Scientist: The site on this DUF1488 domain-containing protein poses a mixed chemical problem: a strand with backbone groups open to hydrogen bonding, surrounded by both greasy and charged side chains.

The target is: MHLTRHRTLPSNKTEISFPLLESWNPMTKVATIVAEVNRKRVLCRVSIEVLQEKWGASEEEPMRTVVDNRKALQTAARKVIESEGYEEDGSIIIRSENISSRHEVVYAEPNTVEN

The starting minibinder is: NVERKTKEARRGEYRLVVKLRKEGDITDYTVRLFRGDELLDAKIFRVYEGAGVNFAEVAFDIVMVNMSSSGITDVDKRLIKELMVEIFQ

Predicted complex (target, then binder):
Amino acid sequence: MHLTRHRTLPSNKTEISFPLLESWNPMTKVATIVAEVNRKRVLCRVSIEVLQEKWGASEEEPMRTVVDNRKALQTAARKVIESEGYEEDGSIIIRSENISSRHEVVYAEPNTVEN
Amino acid sequence: NVERKTKEARRGEYRLVVKLRKEGDITDYTVRLFRGDELLDAKIFRVYEGAGVNFAEVAFDIVMVNMSSSGITDVDKRLIKELMVEIFQ
């Protein structure tokens, strides 16, 4: 009984890792990072428009913005994956609403009394 | 200490040109896929040592996701996959 519950937990305990690889498509202006979800590859795509809106990305070095904000992108991807928000081809798309804003971080700080 | 290579492979009407730049633990691939003289797709990949991925398979998957609307047949996809495997072996 106890061992059976541990073996069935993978569906409730989604294991997500992010191999270190990113890609940029200068024709479509989409960046891609890779997730592994229960050992299965999931491509996580983000447009230049989202990178510009959230972090002021340069179209000349968009990969710099991806690398500098990898944690935020991975966190956003994790949320989309956990909500089973897969596209028809099995990839996910990271949209602006999936990324926590800088205001949310600042908001957490000001609530602890003005610094 | 920078290692640079250019590789090219062809299958049918498809041609894959890859420039590799390795510096330390980072390898950058600049990949261009042609059908005849037409550039179908261009990508830059940055791969880190120890990433634990089959790069040829990952590169193929990333290319196919962005090319789904370009009228590529299943036969053509197999040819492109064979190009990826050959070039990144």

How do they meet?

Colleague: The binder's fourth strand pairs with the target's backbone at Leu20, Glu22 and Trp24, while its helix covers target Leu21, Arg41 and Leu43. All structures and effects here come from computation, not from experiment.

Scientist: Each design edits the current lead, initially that starting binder. What does p.Glu57Lys do?

Colleague: It underperforms in silico. Glu57, on the binder's helix, forms a salt bridge with target Arg41, which lysine hardly reaches. Losing that charge pairing is the likely cost.

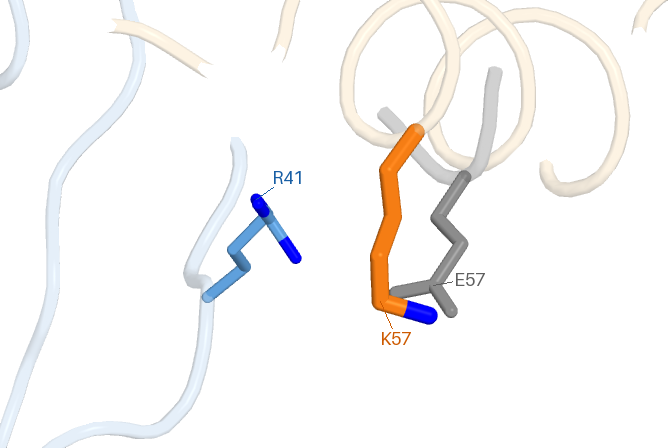
The p.Glu57Lys edit beside target Arg41, with the old side chain gray, the new one orange and the target blue. Each close-up shows one of several predicted models, with close polar atoms joined by dashes; only those that persist from model to model count as bonds in the text.

Scientist: And p.Leu40Phe, p.Ile44Val and p.Val58Lys together?

Colleague: The predicted effect is strongly negative, and no reliable bound arrangement emerges. Binder Val58 lies against target Leu21 and Arg41, where a positive charge plausibly fits poorly, but the edits cannot be separated.

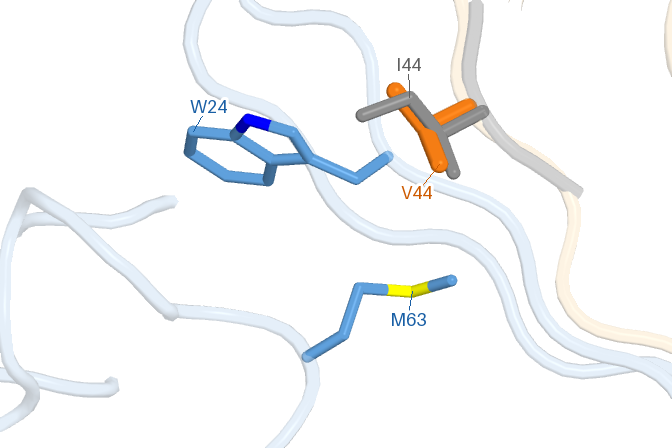
The p.Ile44Val edit with target Trp24 and Met63.

Scientist: What about p.Arg46Phe, on the pairing strand?

Colleague: It comes out far behind in the prediction. The backbone bond to target Glu22 survives, but the side chain trades that glutamate for target Met63, and binder Ile44 loses its bond to target Ser23. A positive side chain may better suit the acidic neighbor.

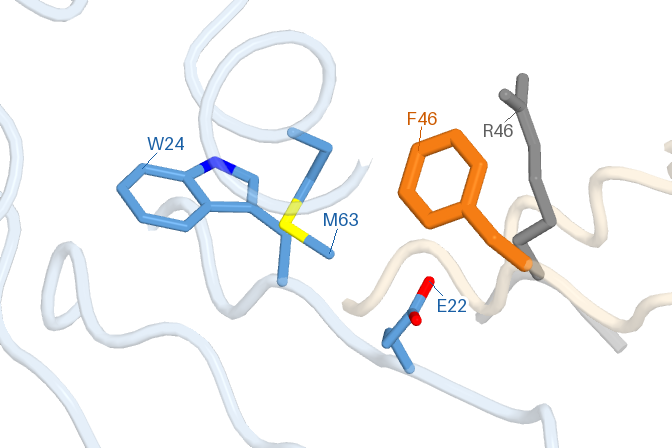
The p.Arg46Phe edit with target Glu22, Trp24 and Met63.

Scientist: How do p.Asp41His, p.Ala42Ile and p.Ile44Tyr fare?

Colleague: They tie with the current lead in silico. The tyrosine adds packing against target Trp24 and Pro26, and the isoleucine keeps alanine's partners, but the histidine drops a hydrogen bond to target Asn25. Gains and losses may cancel.

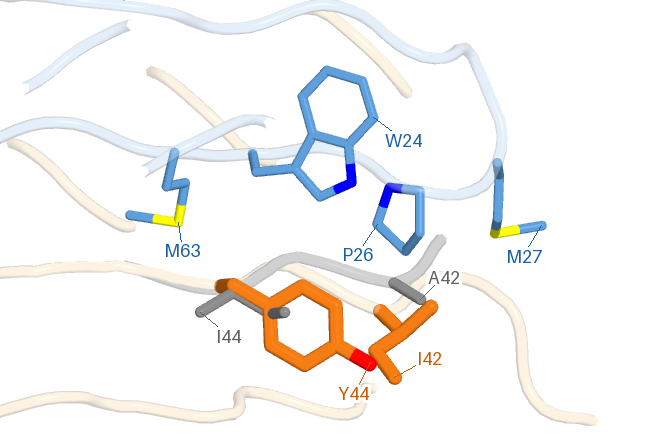
The p.Ile44Tyr and p.Ala42Ile edits with target Trp24, Pro26, Met27 and Met63.

Scientist: And p.Tyr48Trp with p.Val58Ile?

Colleague: That pair is predicted to impair binding. Binder Tyr48 hydrogen bonds to target Glu22 and Arg70, whereas tryptophan keeps only the first of those bonds. Binder Ile58 touches the same residues as valine. Neither edit can be blamed individually.

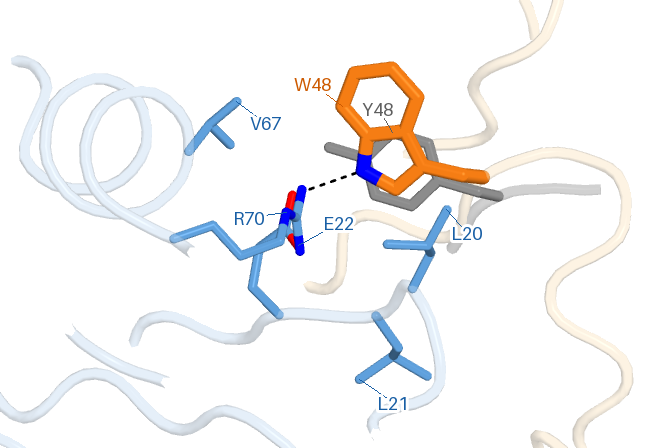
The p.Tyr48Trp edit with target Leu20, Glu22, Val67 and Arg70.

Scientist: What about p.Tyr48Gln?

Colleague: It outperforms the start in silico and becomes the current lead. Glutamine gives up both of tyrosine's side-chain hydrogen bonds but holds on to target Leu20. Meanwhile binder Arg46 gains a salt bridge with target Glu22, and both it and binder Ile44 settle against target Met63, which may more than repay the loss.

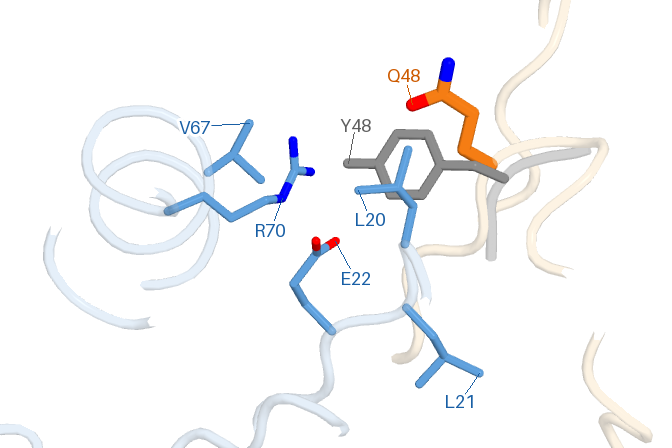
The p.Tyr48Gln edit with target Leu20, Glu22 and Arg70.

Scientist: With that glutamine carried forward, what does p.Asp41Gln do?

Colleague: The predicted effect is negative. Aspartate hydrogen bonds to target Asn25, which the longer glutamine only grazes, and binder Leu39 slips off target Met27. The short carboxylate seems to fit better.

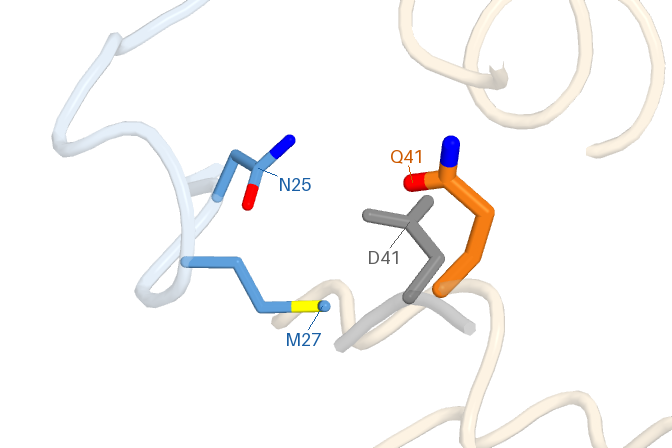
The p.Asp41Gln edit with target Asn25 and Met27.

Scientist: And p.Asn66Ser, on the helix?

Colleague: It underperforms badly in silico. In this lead, asparagine hydrogen bonds with target Asn25 and Thr28 and rests against target Val30. Serine merely brushes the first, apparently too short to maintain that network.

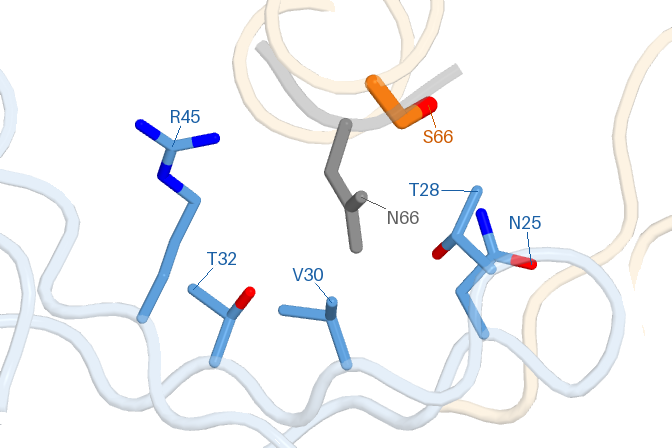
The p.Asn66Ser edit with target Asn25, Thr28 and Val30.

Scientist: What happens with p.Ile44Glu and p.Arg46Pro?

Colleague: They are predicted to impair binding severely, leaving no trustworthy model of the complex. Both positions normally pair with the target's backbone. Proline lacks an amide hydrogen and distorts strands, while glutamate brings charge near target Met63, so either could contribute.

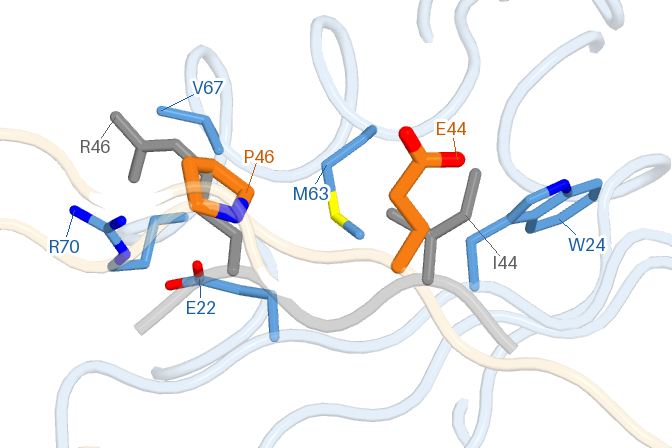
The p.Arg46Pro and p.Ile44Glu edits laid onto the earlier design's pose, with target Glu22, Trp24 and Met63.

Scientist: How about p.Ile44Asp, p.Phe45Ile and p.Asn66Ser?

Colleague: This design comes out behind in the prediction. Binder Ile45 adds contact with target Leu21, but binder Asp44 loses target Ser23 and Met63, and the new serine finds no lasting partner. The setback is smaller than with p.Asn66Ser alone, hinting that the other edits together compensate in part.

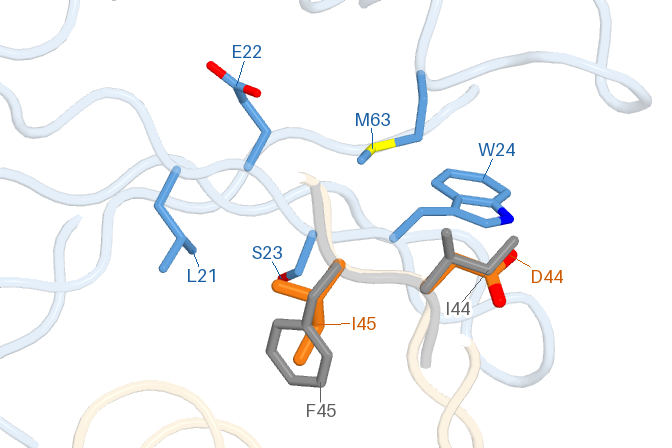
The p.Ile44Asp and p.Phe45Ile edits with target Leu21, Ser23, Trp24 and Met63.

Scientist: And p.Ile62Asn with p.Val65Ala?

Colleague: The predicted effect is negative and large. Both original helix residues cover target Leu43. Their replacements make hydrogen bonds, to target Ser23 and Arg45 respectively, but abandon that packing. Polar bonds seem a poor substitute for covering this hydrophobic surface.

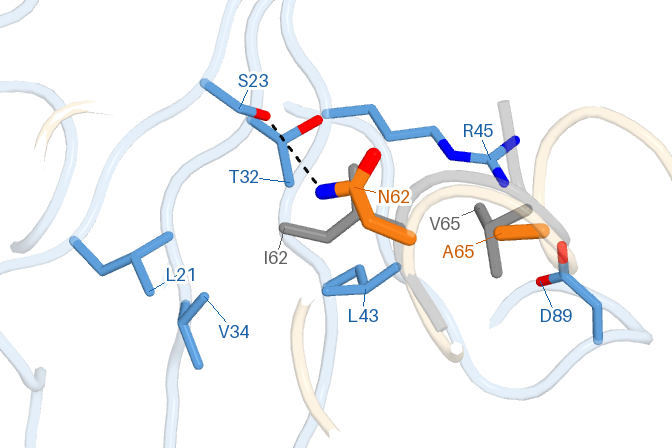
The p.Ile62Asn and p.Val65Ala edits with target Ser23, Thr32, Leu43 and Arg45.

Scientist: What do p.Ala42Ser and p.Asn66Ser give?

Colleague: A design that falls far behind in the prediction. Binder Ser42 keeps target Met27 but loses target Pro26, and the asparagine's network disappears again. Since p.Asn66Ser alone is also very costly, the other edit's share is unclear.

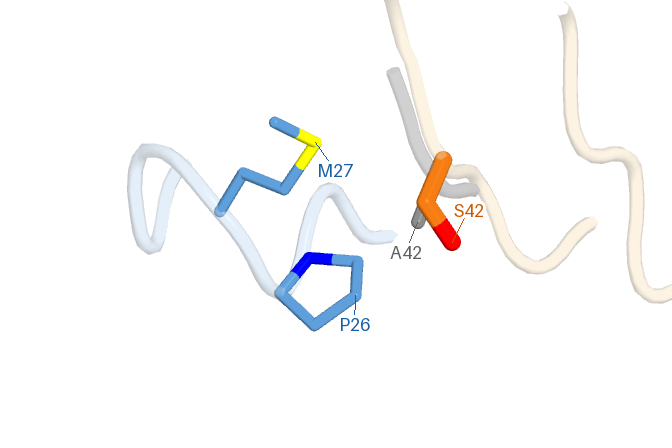
The p.Ala42Ser edit with target Pro26 and Met27.

Scientist: And p.Phe45Ile with p.Val53Arg?

Colleague: They underperform by a wide margin in silico. Isoleucine again reaches target Leu21, but in the binder's loop, valine's contact with target Pro19 goes, and arginine makes no stable replacement. That loss may matter, though it is not isolated.

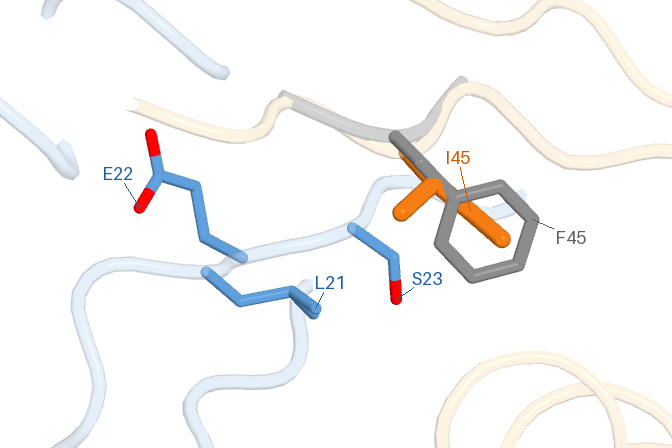
The p.Phe45Ile edit with target Leu21, Glu22 and Ser23.

Scientist: What about p.Lys43His, p.Phe45Ile and p.Gln48Tyr?

Colleague: They are predicted to improve binding, and all three enter the current lead. Histidine sits against target Asn25, which lysine only skimmed. Isoleucine spans target Leu21 and Ser23, where phenylalanine met just the serine. The restored tyrosine regains its bonds to target Glu22 and Arg70, while binder Arg46 loses its salt bridge. Credit belongs to the combination, especially as glutamine was preferred earlier.

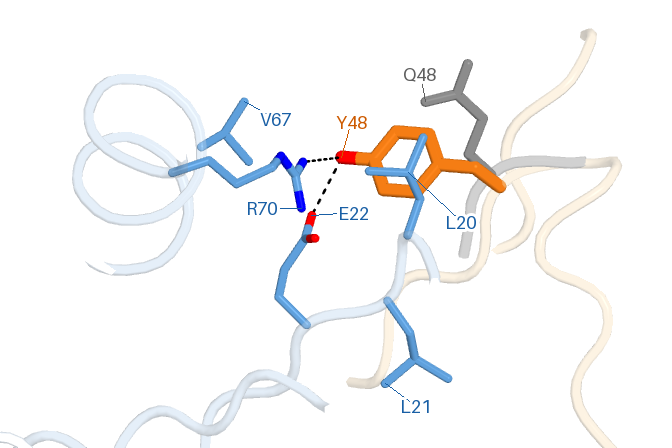
The p.Gln48Tyr edit with target Leu20, Glu22 and Arg70.

Scientist: From there, what do p.Phe55Met and p.Asn66Ser do?

Colleague: They come out ahead in the prediction, and both are carried forward. Binder Asn66 now scarcely meets target Asn25, so serine presumably has little to lose, and it makes a hydrogen bond there. Binder Ser68 also gains a bond to target Asp89, although methionine largely gives up phenylalanine's contact with target Leu21. The edits' separate contributions are unknown.

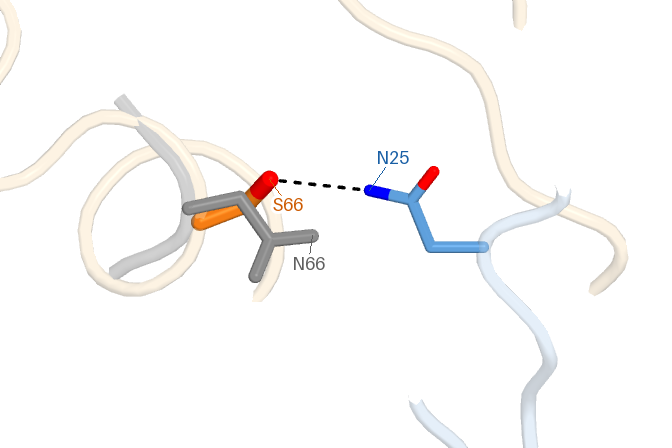
The p.Asn66Ser edit with target Asn25.

Scientist: And p.Leu40Phe with p.Arg46Lys?

Colleague: The predicted effect is neutral, so the current lead stays. Lysine preserves arginine's contacts with target Glu22 and Met63, consistent with either long, positive side chain serving. Binder position 40 remains at the fringe.

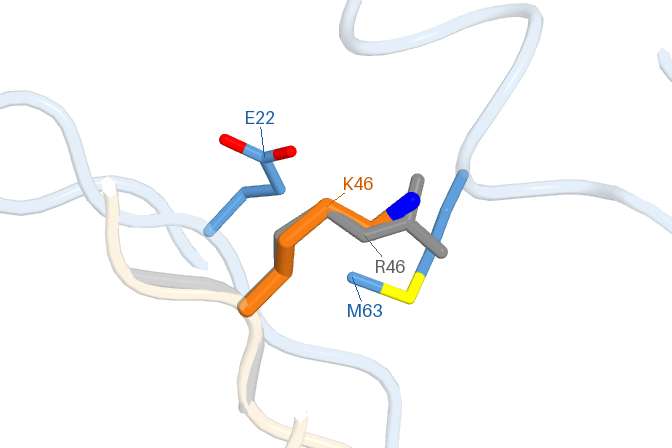
The p.Arg46Lys edit with target Glu22 and Met63.

Scientist: What about p.Leu40Tyr alone?

Colleague: Predicted binding is essentially unchanged. Like leucine, tyrosine only brushes target Met27, so the ring probably has little to engage.

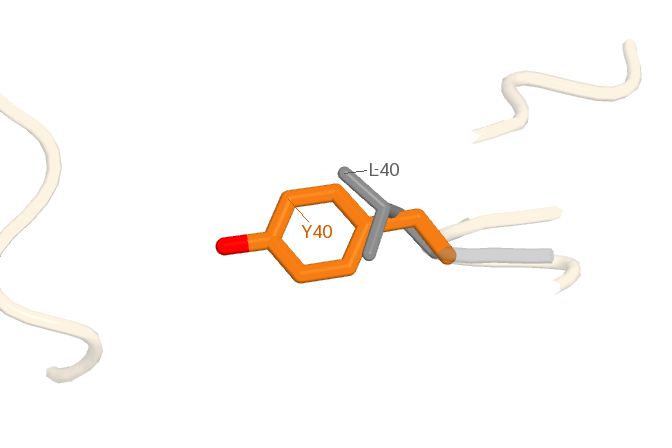
The p.Leu40Tyr edit, with no target residue close enough to be drawn.

Scientist: How do p.His43Gln, p.Ile45Phe and p.Val65Gly compare?

Colleague: They come out about level in the prediction and are not kept. Glutamine still meets target Asn25, but phenylalanine loses target Leu21, and glycine sheds valine's packing against target Leu43, Arg45, Asp89 and Ser91. The contacts do not explain why this costs so little.

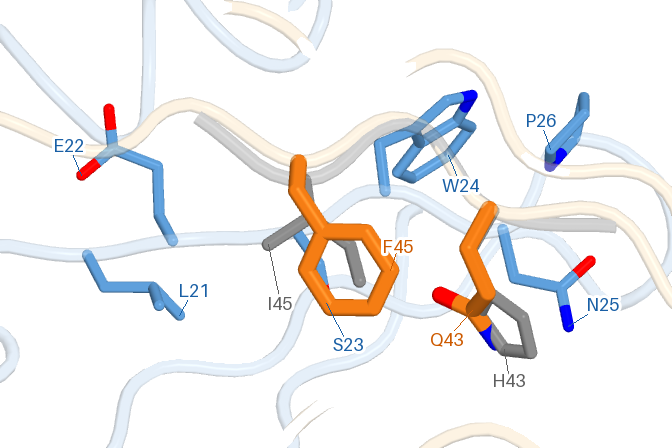
The p.Ile45Phe and p.His43Gln edits with target Leu21, Ser23 and Asn25.

Scientist: And p.Val47Ile?

Colleague: It roughly matches the current lead in silico, without replacing it. Either side chain rests on target Leu21, and the extra carbon finds no new partner.

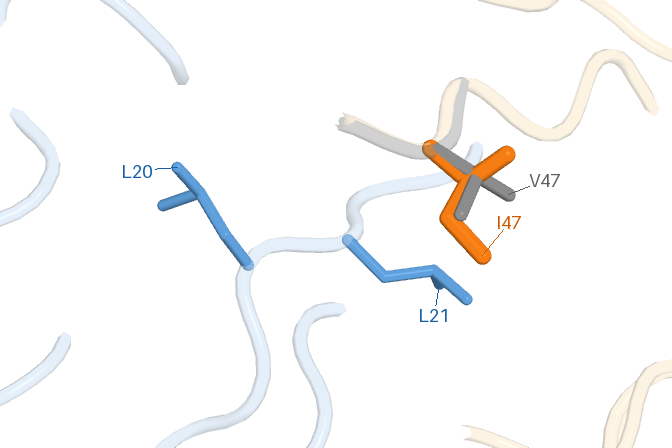
The p.Val47Ile edit with target Leu20 and Leu21.

Scientist: Which design is best overall?

Colleague: The one differing from the start by p.Lys43His, p.Phe45Ile, p.Phe55Met and p.Asn66Ser. It comes out far ahead of the start in the prediction, with a confidently modelled interface.

Its sequence is: NVERKTKEARRGEYRLVVKLRKEGDITDYTVRLFRGDELLDAHIIRVYEGAGVNMAEVAFDIVMVSMSSSGITDVDKRLIKELMVEIFQ

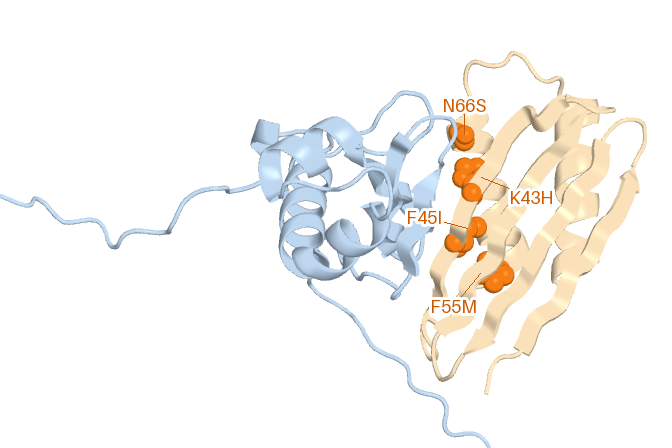
The final complex, with the target pale blue, the binder pale orange and side chains that differ from the start as orange spheres.

Scientist: So what does this target want from a binder?

Colleague: The predictions favor an intact strand, with binder positions 44, 46 and 48 pairing with target Trp24, Glu22 and Leu20. Along it, they favor aspartate at 41 for target Asn25 and arginine or lysine at 46 beside target Glu22. Tyrosine or glutamine can serve at binder position 48, and asparagine or serine at 66, depending on the surrounding design.

They also favor hydrophobic side chains at binder positions 45, 47 and 58 around target Leu21, at 53 against target Pro19 and at 62 over target Leu43, with binder Glu57 and Asp61 facing target Arg41. Binder position 40 tolerates aromatic rings. Designs fare worse in silico when they put proline or an acid in the pairing stretch, phenylalanine at 46, lysine near target Arg41, or polar residues at 53 or 62, although several of those warnings rest on combined edits.